The target was a bacterial RelE-domain-containing protein.

Target sequence: MTYKLVLSDEVRKQLKKMDKHVGLMLAKDMKKRLDGLTNPRQIGKALTGQFKGLWRYRVGSYRVICHIIDDELVVLALEVGHRKEIYK

Starting nanobody, numbered sequentially along the chain: QVQLQESGGGLVQAGGSLRLSCAASGGYASLIPMAWFRQAPGKAREFAAGISSNGIRTDYEDSVKGRFTISRDNAKNTMYLQMNSLKPEDTAVYYCAALSLRALFGGWREENVFYWGKGTQVTVSS

Backbone model:
């Protein structure tokens, strides 16, 4: 069983606001890294505190915050940003 | 996408109480931070209260601390603002907002708002 990457509207807006080349490459890299995973928790970092219940993934110099929906086999991307903007 | 619907506004005498509700529709509304902003007549819209997606963190503007309490019920996808000890200065249009997770790093600013509600009027008479 594999998990499907789904981008929230918020992530779609964030990618659209980026430089066109950067946004297209980041979307492609996110799909390559996060779509089709068999164990999304193995390669992600579980977040704590005010982000408890969410997971953070590394995609190049960017970080993606996701929610894992096991019943639907979905990794839902909620936020994407440069590593300097997405940290604890 | 997320749609926000405020309710509970109205006219109340000073010293009174009012509870605002913001119903969110959308599959992931419970996963993002939410806030109340308010706009008094002739003033810029300003932050009043904010709450993280899991409810662990709440923040308040100084002028409402101790009088307002923000909460959320993620099972109902609804955020609340309990407003006690209301003053004429609290008269404003109150807006529900859903925000980027970045709000939890750099503050509750309008630039981090993804979605706004239509607003509900609160009028506090003396």
């Amino acid at each position: 069983m594999t998990y499907k990457l789904v981008l929230s509207d918020e992530v779609r807006k964030q990618l659209k606001k980026m430089d066109k080349h950067v946004g297209l490459m980041l979307a492609k890299d996110m799909k390559k890294r996060l779509d089709g995973l068999t164990n999304p928790r193995q390669i992600g970092k579980a977040l704590t505190g005010q982000f408890k219940g969410l997971w953070r993934y590394r995609v190049g110099s960017y970080r993606v915050i996701c929610h894992i929906i096991d019943d639907e086999l979905v990794v839902l991307a909620l936020e994407v940003g440069h590593r300097k903007e997405i940290y604890k | 996408q997320v749609q926000l619907q405020e309710s509970g506004g109205g006219l109340v005498q000073a010293g009174g109480s009012l509870r605002l509700s913001c119903a969110a529709s959308g599959g992931y509304a419970s996963l993002i931070p939410m806030a109340w902003f308010r706009q008094a007549p002739g003033k810029a819209r300003e932050f009043a209260a904010g709450i993280s997606s899991n409810g662990i963190r709440t923040d308040y503007e100084d002028s409402v601390k101790g009088r307002f309490t923000i909460s959320r019920d993620n099972a109902k996808n609804t955020m609340y603002l309990q407003m006690n000890s209301l003053k004429p200065e609290d008269t404003a249009v109150y807006y529900c907002a859903a925000l980027s997770l970045r709000a939890l790093f750099g503050g509750w600013r309008e630039e981090n708002v993804f979605y706004w509600g239509k607003g509900t009027q609160v009028t506090v008479s003396s």

All structures and binding effects described here were predicted by computation, not measured.

## Mutant 1: position 102

The first mutant put lysine in place of Arg102 in the binder's CDR3. The arginine formed salt bridges with target Glu79 and Glu85 and a hydrogen bond to the backbone of target Val80. Predicted binding was essentially unchanged, and the starting design remained the incumbent, or best so far. Lysine only grazed the two glutamates, suggesting that arginine's specific bonds mattered less than they appeared to.

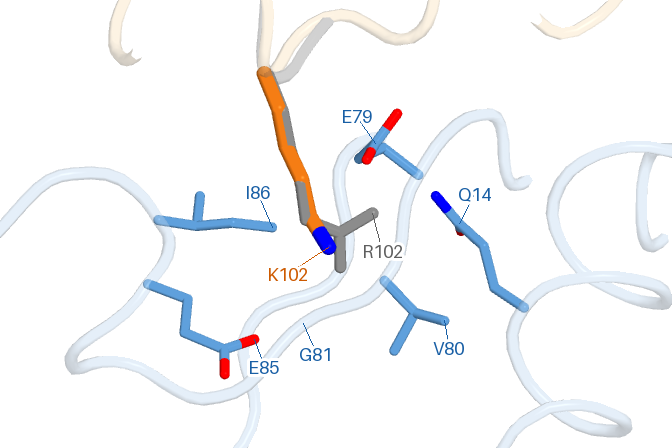
Lysine (orange) in place of Arg102 (gray), with target residues including Glu79, Val80 and Glu85 in blue. In every panel, a dashed line is a polar contact in that particular model; the text counts only contacts that most of the models share.

## Mutant 2: position 104

Glutamate went in place of Leu104, a CDR3 residue resting against target Gln50 and Phe51. The predicted effect was strongly negative. No reliable binding arrangement emerged, probably because a carboxylate was a poor partner for an aromatic ring that leucine had helped cover.

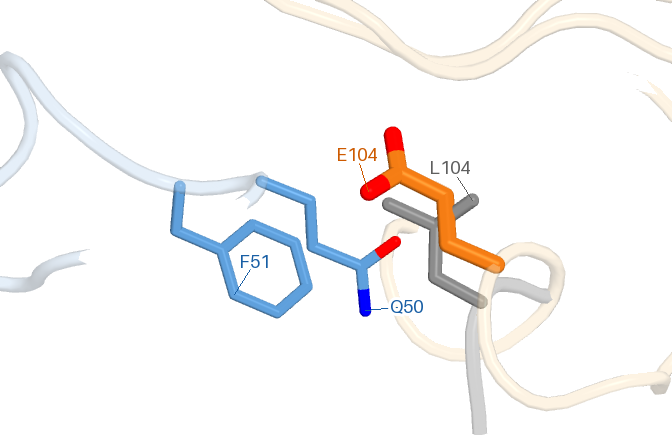
Glutamate in place of Leu104, beside target Gln50 and Phe51.

## Mutant 3: positions 31 and 54

This mutant had threonine in place of Leu31 in CDR1 and serine in place of Asn54 in CDR2. The leucine lay against target His67 and Leu78, while the asparagine hydrogen-bonded to the backbone of target Gly49 and Gln50. Together the substitutions were expected to reduce affinity greatly. The complex could not be modelled with confidence. Either shorter side chain might have fallen short of its partners, but their effects could not be separated.

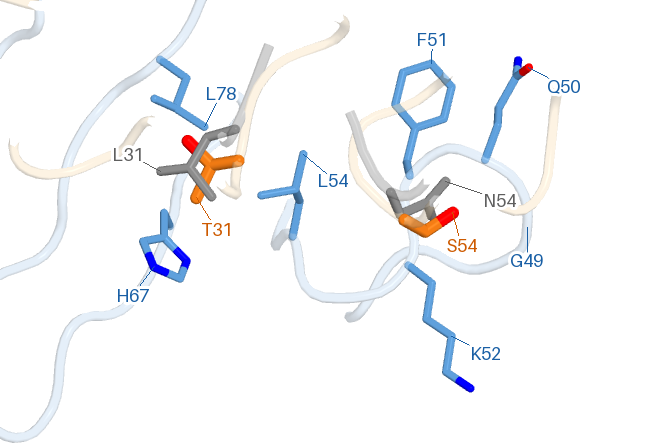
Threonine in place of Leu31 and serine in place of Asn54, with target Gly49, Gln50, His67 and Leu78.

## Mutant 4: position 57

Glycine was tried in place of Arg57, a CDR2 residue that leaned on target Gln50 and hydrogen-bonded to it. The mutant was predicted to bind more tightly and became the incumbent. Glycine hardly reached Gln50, but binder Asn54 gained a hydrogen bond to the backbone of target Lys52. Removing the long side chain may have let CDR2 settle better against this target loop.

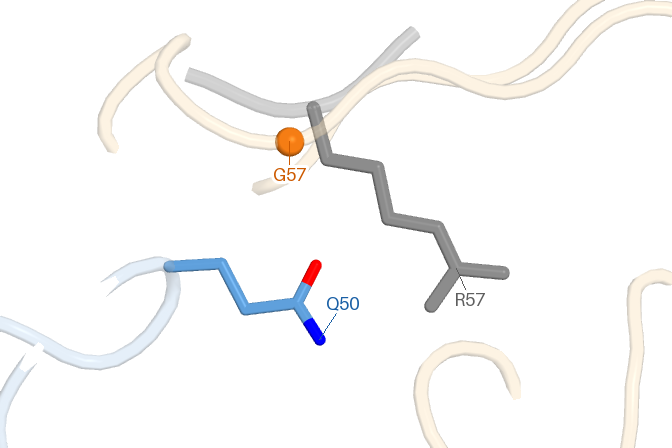
Glycine in place of Arg57, next to target Gln50.

## Mutant 5: position 102

Lysine in place of Arg102 returned, now alongside Gly57, with the arginine still bonded to target Glu79, Glu85 and the Val80 backbone. The predicted effect was about neutral, so arginine stayed. Lysine brushed target Glu79, Ile86 and Tyr87, and the backbone of binder Leu104 gained a hydrogen bond to target Gln50. Keeping the positive charge may have been enough.

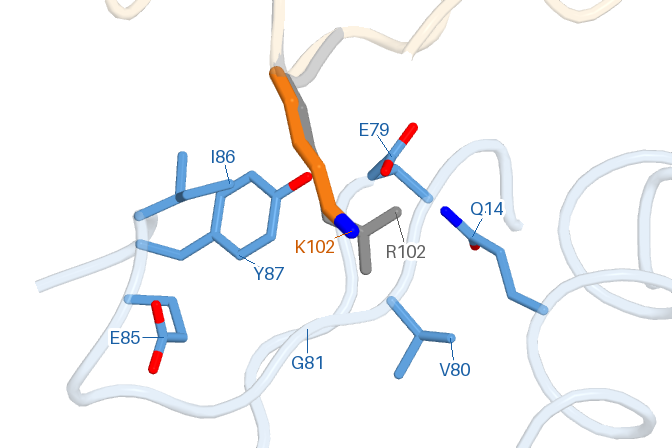
Lysine in place of Arg102, with target Glu79, Glu85, Ile86 and Tyr87.

## Mutant 6: position 56

In CDR2, leucine went in place of Ile56, which made only glancing contact with target Gly49 and Gln50. Predicted binding stayed about level, and the incumbent was kept. Leucine touched the same residues just as lightly, so the branching of this side chain seemed to matter little.

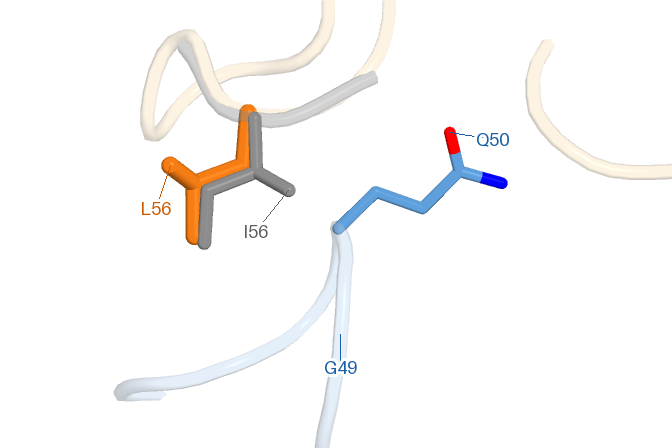
Leucine in place of Ile56, near target Gly49 and Gln50.

## Mutant 7: position 54

Next came tryptophan in place of binder Asn54, which by now hydrogen-bonded to the target backbone at Gly49, Gln50 and Lys52. This was predicted to diminish binding sharply. The nanobody had no dependable placement on the target. A small amide can both donate and accept hydrogen bonds along a loop, and the bulky indole probably could neither fit nor replace them.

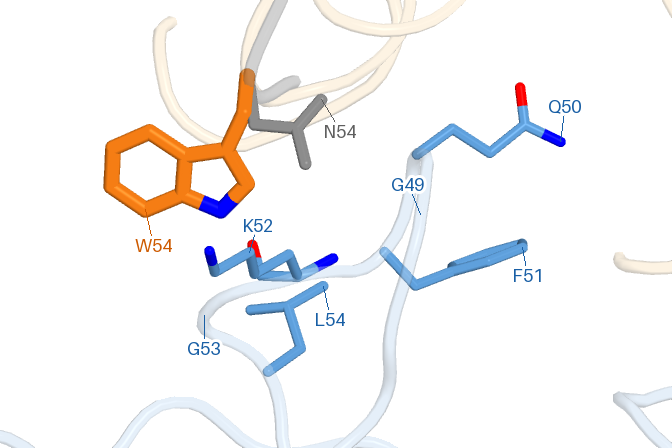
Tryptophan in place of Asn54, overlaid on the incumbent's pose, with target Gly49, Gln50 and Lys52.

## Mutant 8: position 104

Threonine was put in place of binder Leu104, the neighbour of target Gln50 and Phe51. The mutant was predicted to bind more weakly and was dropped. Threonine kept the Gln50 contact but lost Phe51, and binder Asn54 lost its bond to the target Lys52 backbone. Reaching the ring apparently took a longer nonpolar side chain.

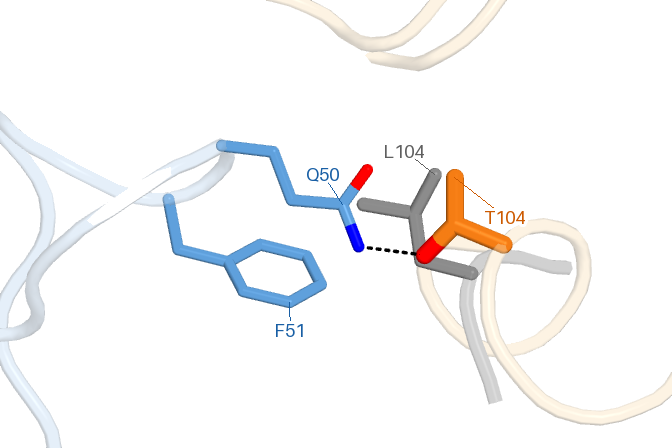
Threonine in place of Leu104, with target Gln50 and Phe51.

## Mutant 9: positions 54 and 114

Glycine in place of Asn54 was paired with arginine in place of Phe114. The CDR2 asparagine held the backbone of target Gly49, Gln50 and Lys52, and the CDR3 phenylalanine sat against target Glu10. Predicted binding was greatly reduced, with no convincing complex to inspect. Loss of the asparagine's hydrogen bonds was a plausible cause, although the arginine could also have contributed.

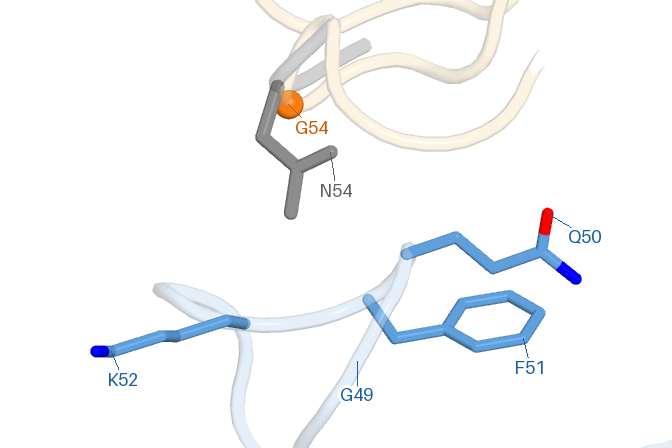
Glycine in place of Asn54, overlaid on the incumbent's pose, with target Gly49 through Lys52.

## Mutant 10: positions 102 and 105

CDR3 received lysine in place of Arg102 and leucine in place of Phe105. The arginine formed salt bridges with target Glu79 and Glu85, and the phenylalanine contacted target Phe51 and Ile86. The pair was expected to enhance affinity, and both substitutions were carried forward.

Leucine stayed against Phe51, lysine skimmed target Glu79, Glu85 and Tyr87, and the backbone of binder Leu104 gained a hydrogen bond to target Gln50. Lysine alone had produced that bond in mutant 5 without a predicted benefit. The gain therefore seemed to need the leucine, alone or together with lysine, perhaps because it fitted more easily beside Phe51.

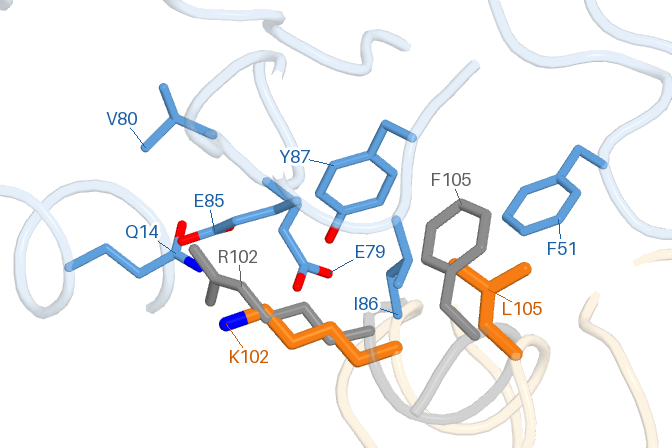
Lysine in place of Arg102 and leucine in place of Phe105, with target Phe51, Glu79, Glu85, Ile86 and Tyr87.

## Mutant 11: position 28

Phenylalanine went in place of Tyr28, which lay in CDR1 against target Ser8 and Leu76. The mutant was predicted to bind far more weakly, and its position on the target was uncertain. Only a hydroxyl had been removed. Tyr28 had hydrogen-bonded to target Glu10 in the starting design but not in the incumbent, so the contacts did not explain a loss this large.

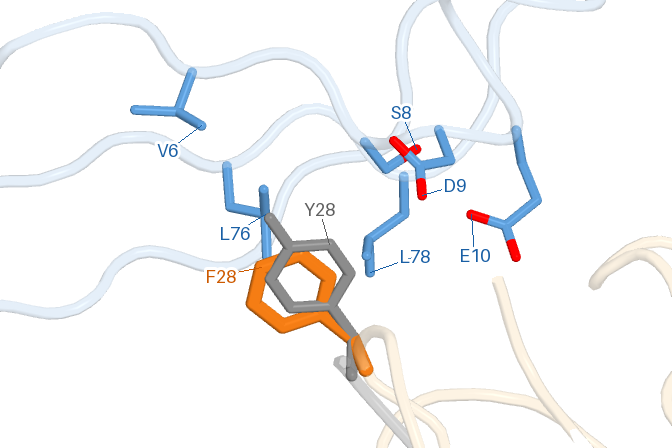
Phenylalanine in place of Tyr28, with target Ser8, Glu10 and Leu76.

## Mutant 12: position 106

Serine was tried in place of Gly106, a CDR3 residue with no lasting target contact. Expected affinity hardly moved, and glycine was retained. Serine found no consistent partner either, as might be expected outside the contact surface.

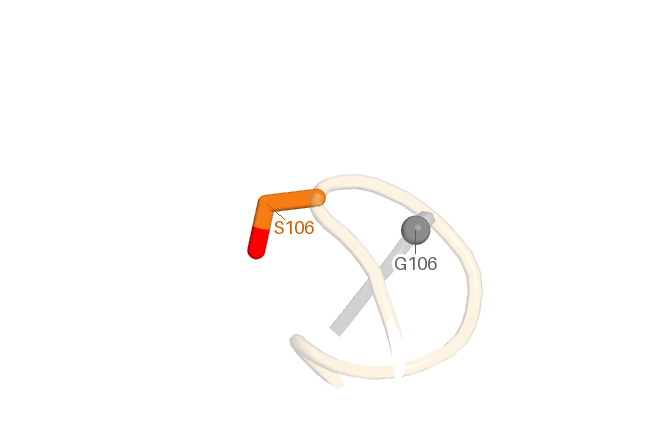
Serine in place of Gly106, with no target residue near enough to show.

## Mutant 13: position 102

This mutant carried asparagine in place of binder Lys102, which only lightly touched target Glu79, Glu85 and Tyr87. The substitution was predicted to diminish binding greatly, even though asparagine made a hydrogen bond to Tyr87. Since arginine and lysine had been interchangeable, the likeliest explanation was the loss of positive charge near the glutamates. Such attraction can act without close contact.

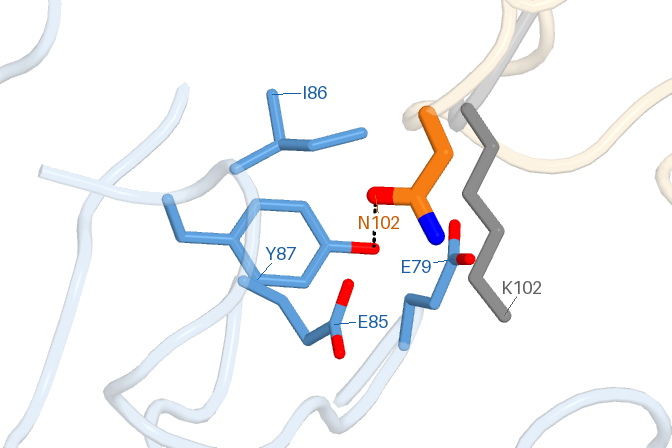
Asparagine in place of Lys102, with target Glu79, Glu85 and Tyr87.

## Mutant 14: position 55

Serine was tried in place of Gly55, a CDR2 residue without a persistent target contact. Predicted binding improved, making this the new incumbent. Serine did not engage the target either, so the contacts offered no explanation. It may have restrained the loop next to binder Asn54, since serine allows fewer backbone conformations than glycine.

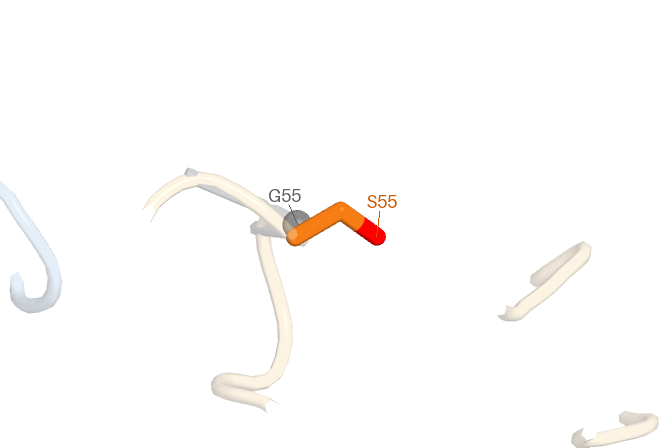
Serine in place of Gly55, with no target residue close enough to draw.

## Mutant 15: position 101

Glutamate went in place of Leu101. This CDR3 leucine nestled among target Phe51, Leu54, Ile65 and Glu79, and its backbone hydrogen-bonded to Glu79. The predicted effect was severely negative, and no credible bound structure was obtained. Burying a negative charge in a largely hydrophobic pocket, beside another carboxylate, was probably too costly.

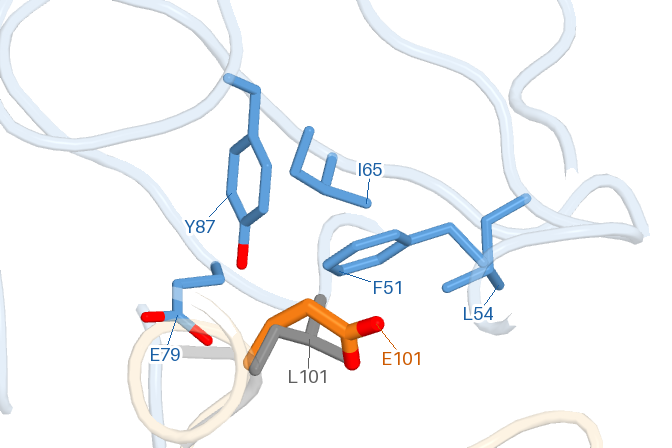
Glutamate in place of Leu101, overlaid on the incumbent's pose, with target Phe51, Leu54, Ile65 and Glu79.

## Mutant 16: position 28

Glutamine was put in place of binder Tyr28, which rested on target Ser8 and Leu76. This was expected to reduce affinity by a wide margin. No well-defined complex resulted. With phenylalanine also disfavored, the site seemed to want both the ring and its polar tip, though that remained an inference.

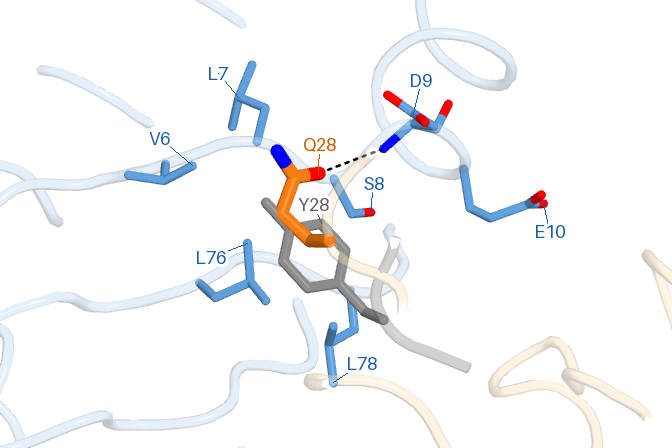
Glutamine in place of Tyr28, with target Ser8, Glu10, Leu76 and Leu78.

## Mutant 17: positions 100 and 104

CDR3 received isoleucine in place of Ser100 and histidine in place of Leu104. The serine hydrogen-bonded to target Glu79, while the leucine covered target Gln50 and Phe51 and bonded to Gln50 through its backbone. Predicted binding was much reduced, and the nanobody could not be placed reliably. Isoleucine lacked a hydroxyl for Glu79 and histidine was more polar than leucine, so either could have been responsible.

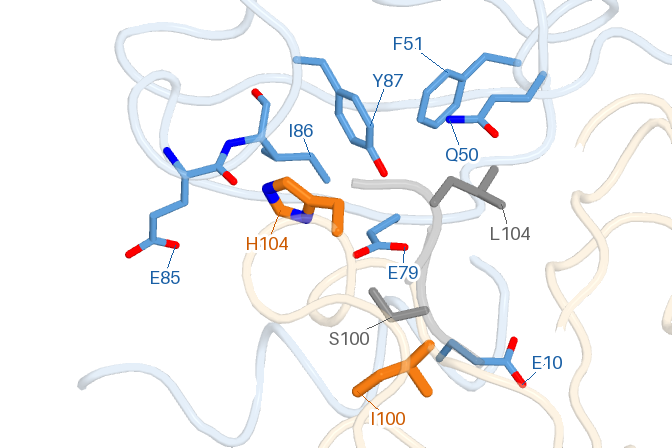
Isoleucine in place of Ser100 and histidine in place of Leu104, overlaid on the incumbent's pose, with target Gln50, Phe51 and Glu79.

## Mutant 18: positions 28 and 101

Isoleucine in place of binder Tyr28 was combined with phenylalanine in place of binder Leu101. The tyrosine touched target Ser8 and Leu76, and the leucine sat among target Phe51, Leu54, Ile65 and Glu79. The mutant was predicted to bind much more weakly, leaving the incumbent in place.

The nanobody shifted on the target. Isoleucine met target Glu10 and Leu78, while phenylalanine kept the pocket's hydrophobic contacts and the backbone bond to Glu79. Binder Asn54 lost its bonds to the backbone of target Gln50 and Lys52, and binder Ile56 came away from target Gly49. Either substitution might have moved the binder enough to loosen CDR2.

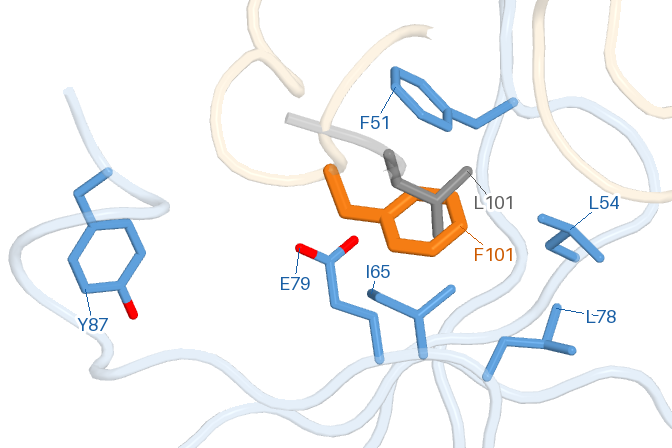
Phenylalanine in place of Leu101, with target Phe51, Leu54, Ile65 and Glu79.

## What the predictions favored

The best design was mutant 14: QVQLQESGGGLVQAGGSLRLSCAASGGYASLIPMAWFRQAPGKAREFAAGISSNSIGTDYEDSVKGRFTISRDNAKNTMYLQMNSLKPEDTAVYYCAALSLKALLGGWREENVFYWGKGTQVTVSS

It carried serine in place of Gly55, glycine in place of Arg57, lysine in place of Arg102 and leucine in place of Phe105. It was predicted to bind far more tightly than the starting nanobody, although confidence in the modelled interface was only moderate.

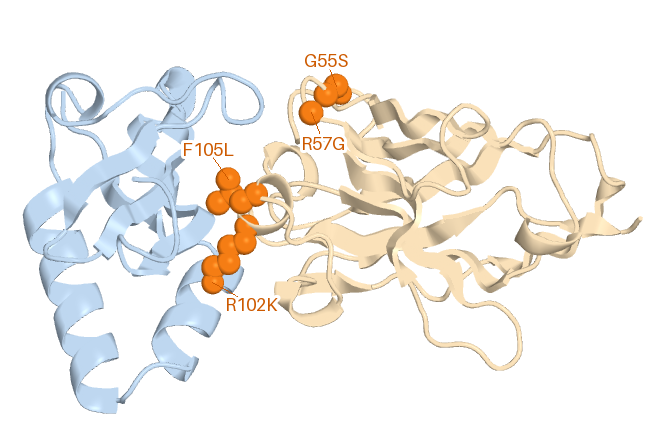
The whole final complex, with the target pale blue, the binder pale orange and the side chains that differ from the start as orange spheres.

The predictions favored a CDR3 with medium-sized aliphatic side chains around target Phe51. Binder Leu101 occupied the pocket that ring formed with target Leu54 and Ile65, supported by binder Leu104 and Leu105. Nearby, binder Ser100 hydrogen-bonded to target Glu79, and binder position 102 did best with a positive charge, whether or not it formed salt bridges.

In CDR2, they favored Asn54 for its hydrogen bonds to the backbone of target Gly49, Gln50 and Lys52, with the small binder residues Ser55 and Gly57 close by. In CDR1, they favored tyrosine at position 28. Binder Leu31 lay against target His67 and Leu78, and binder Phe114 and Tyr115 against target Glu10, but these residues, like Ser100, were never substituted on their own.

The changes to avoid, by these predictions, were acidic side chains at binder positions 101 and 104, a short polar one at 104, bulk at 54, loss of the charge at 102 and replacement of Tyr28, even by phenylalanine. The predicted gains came from preserving these features and adjusting the residues around them.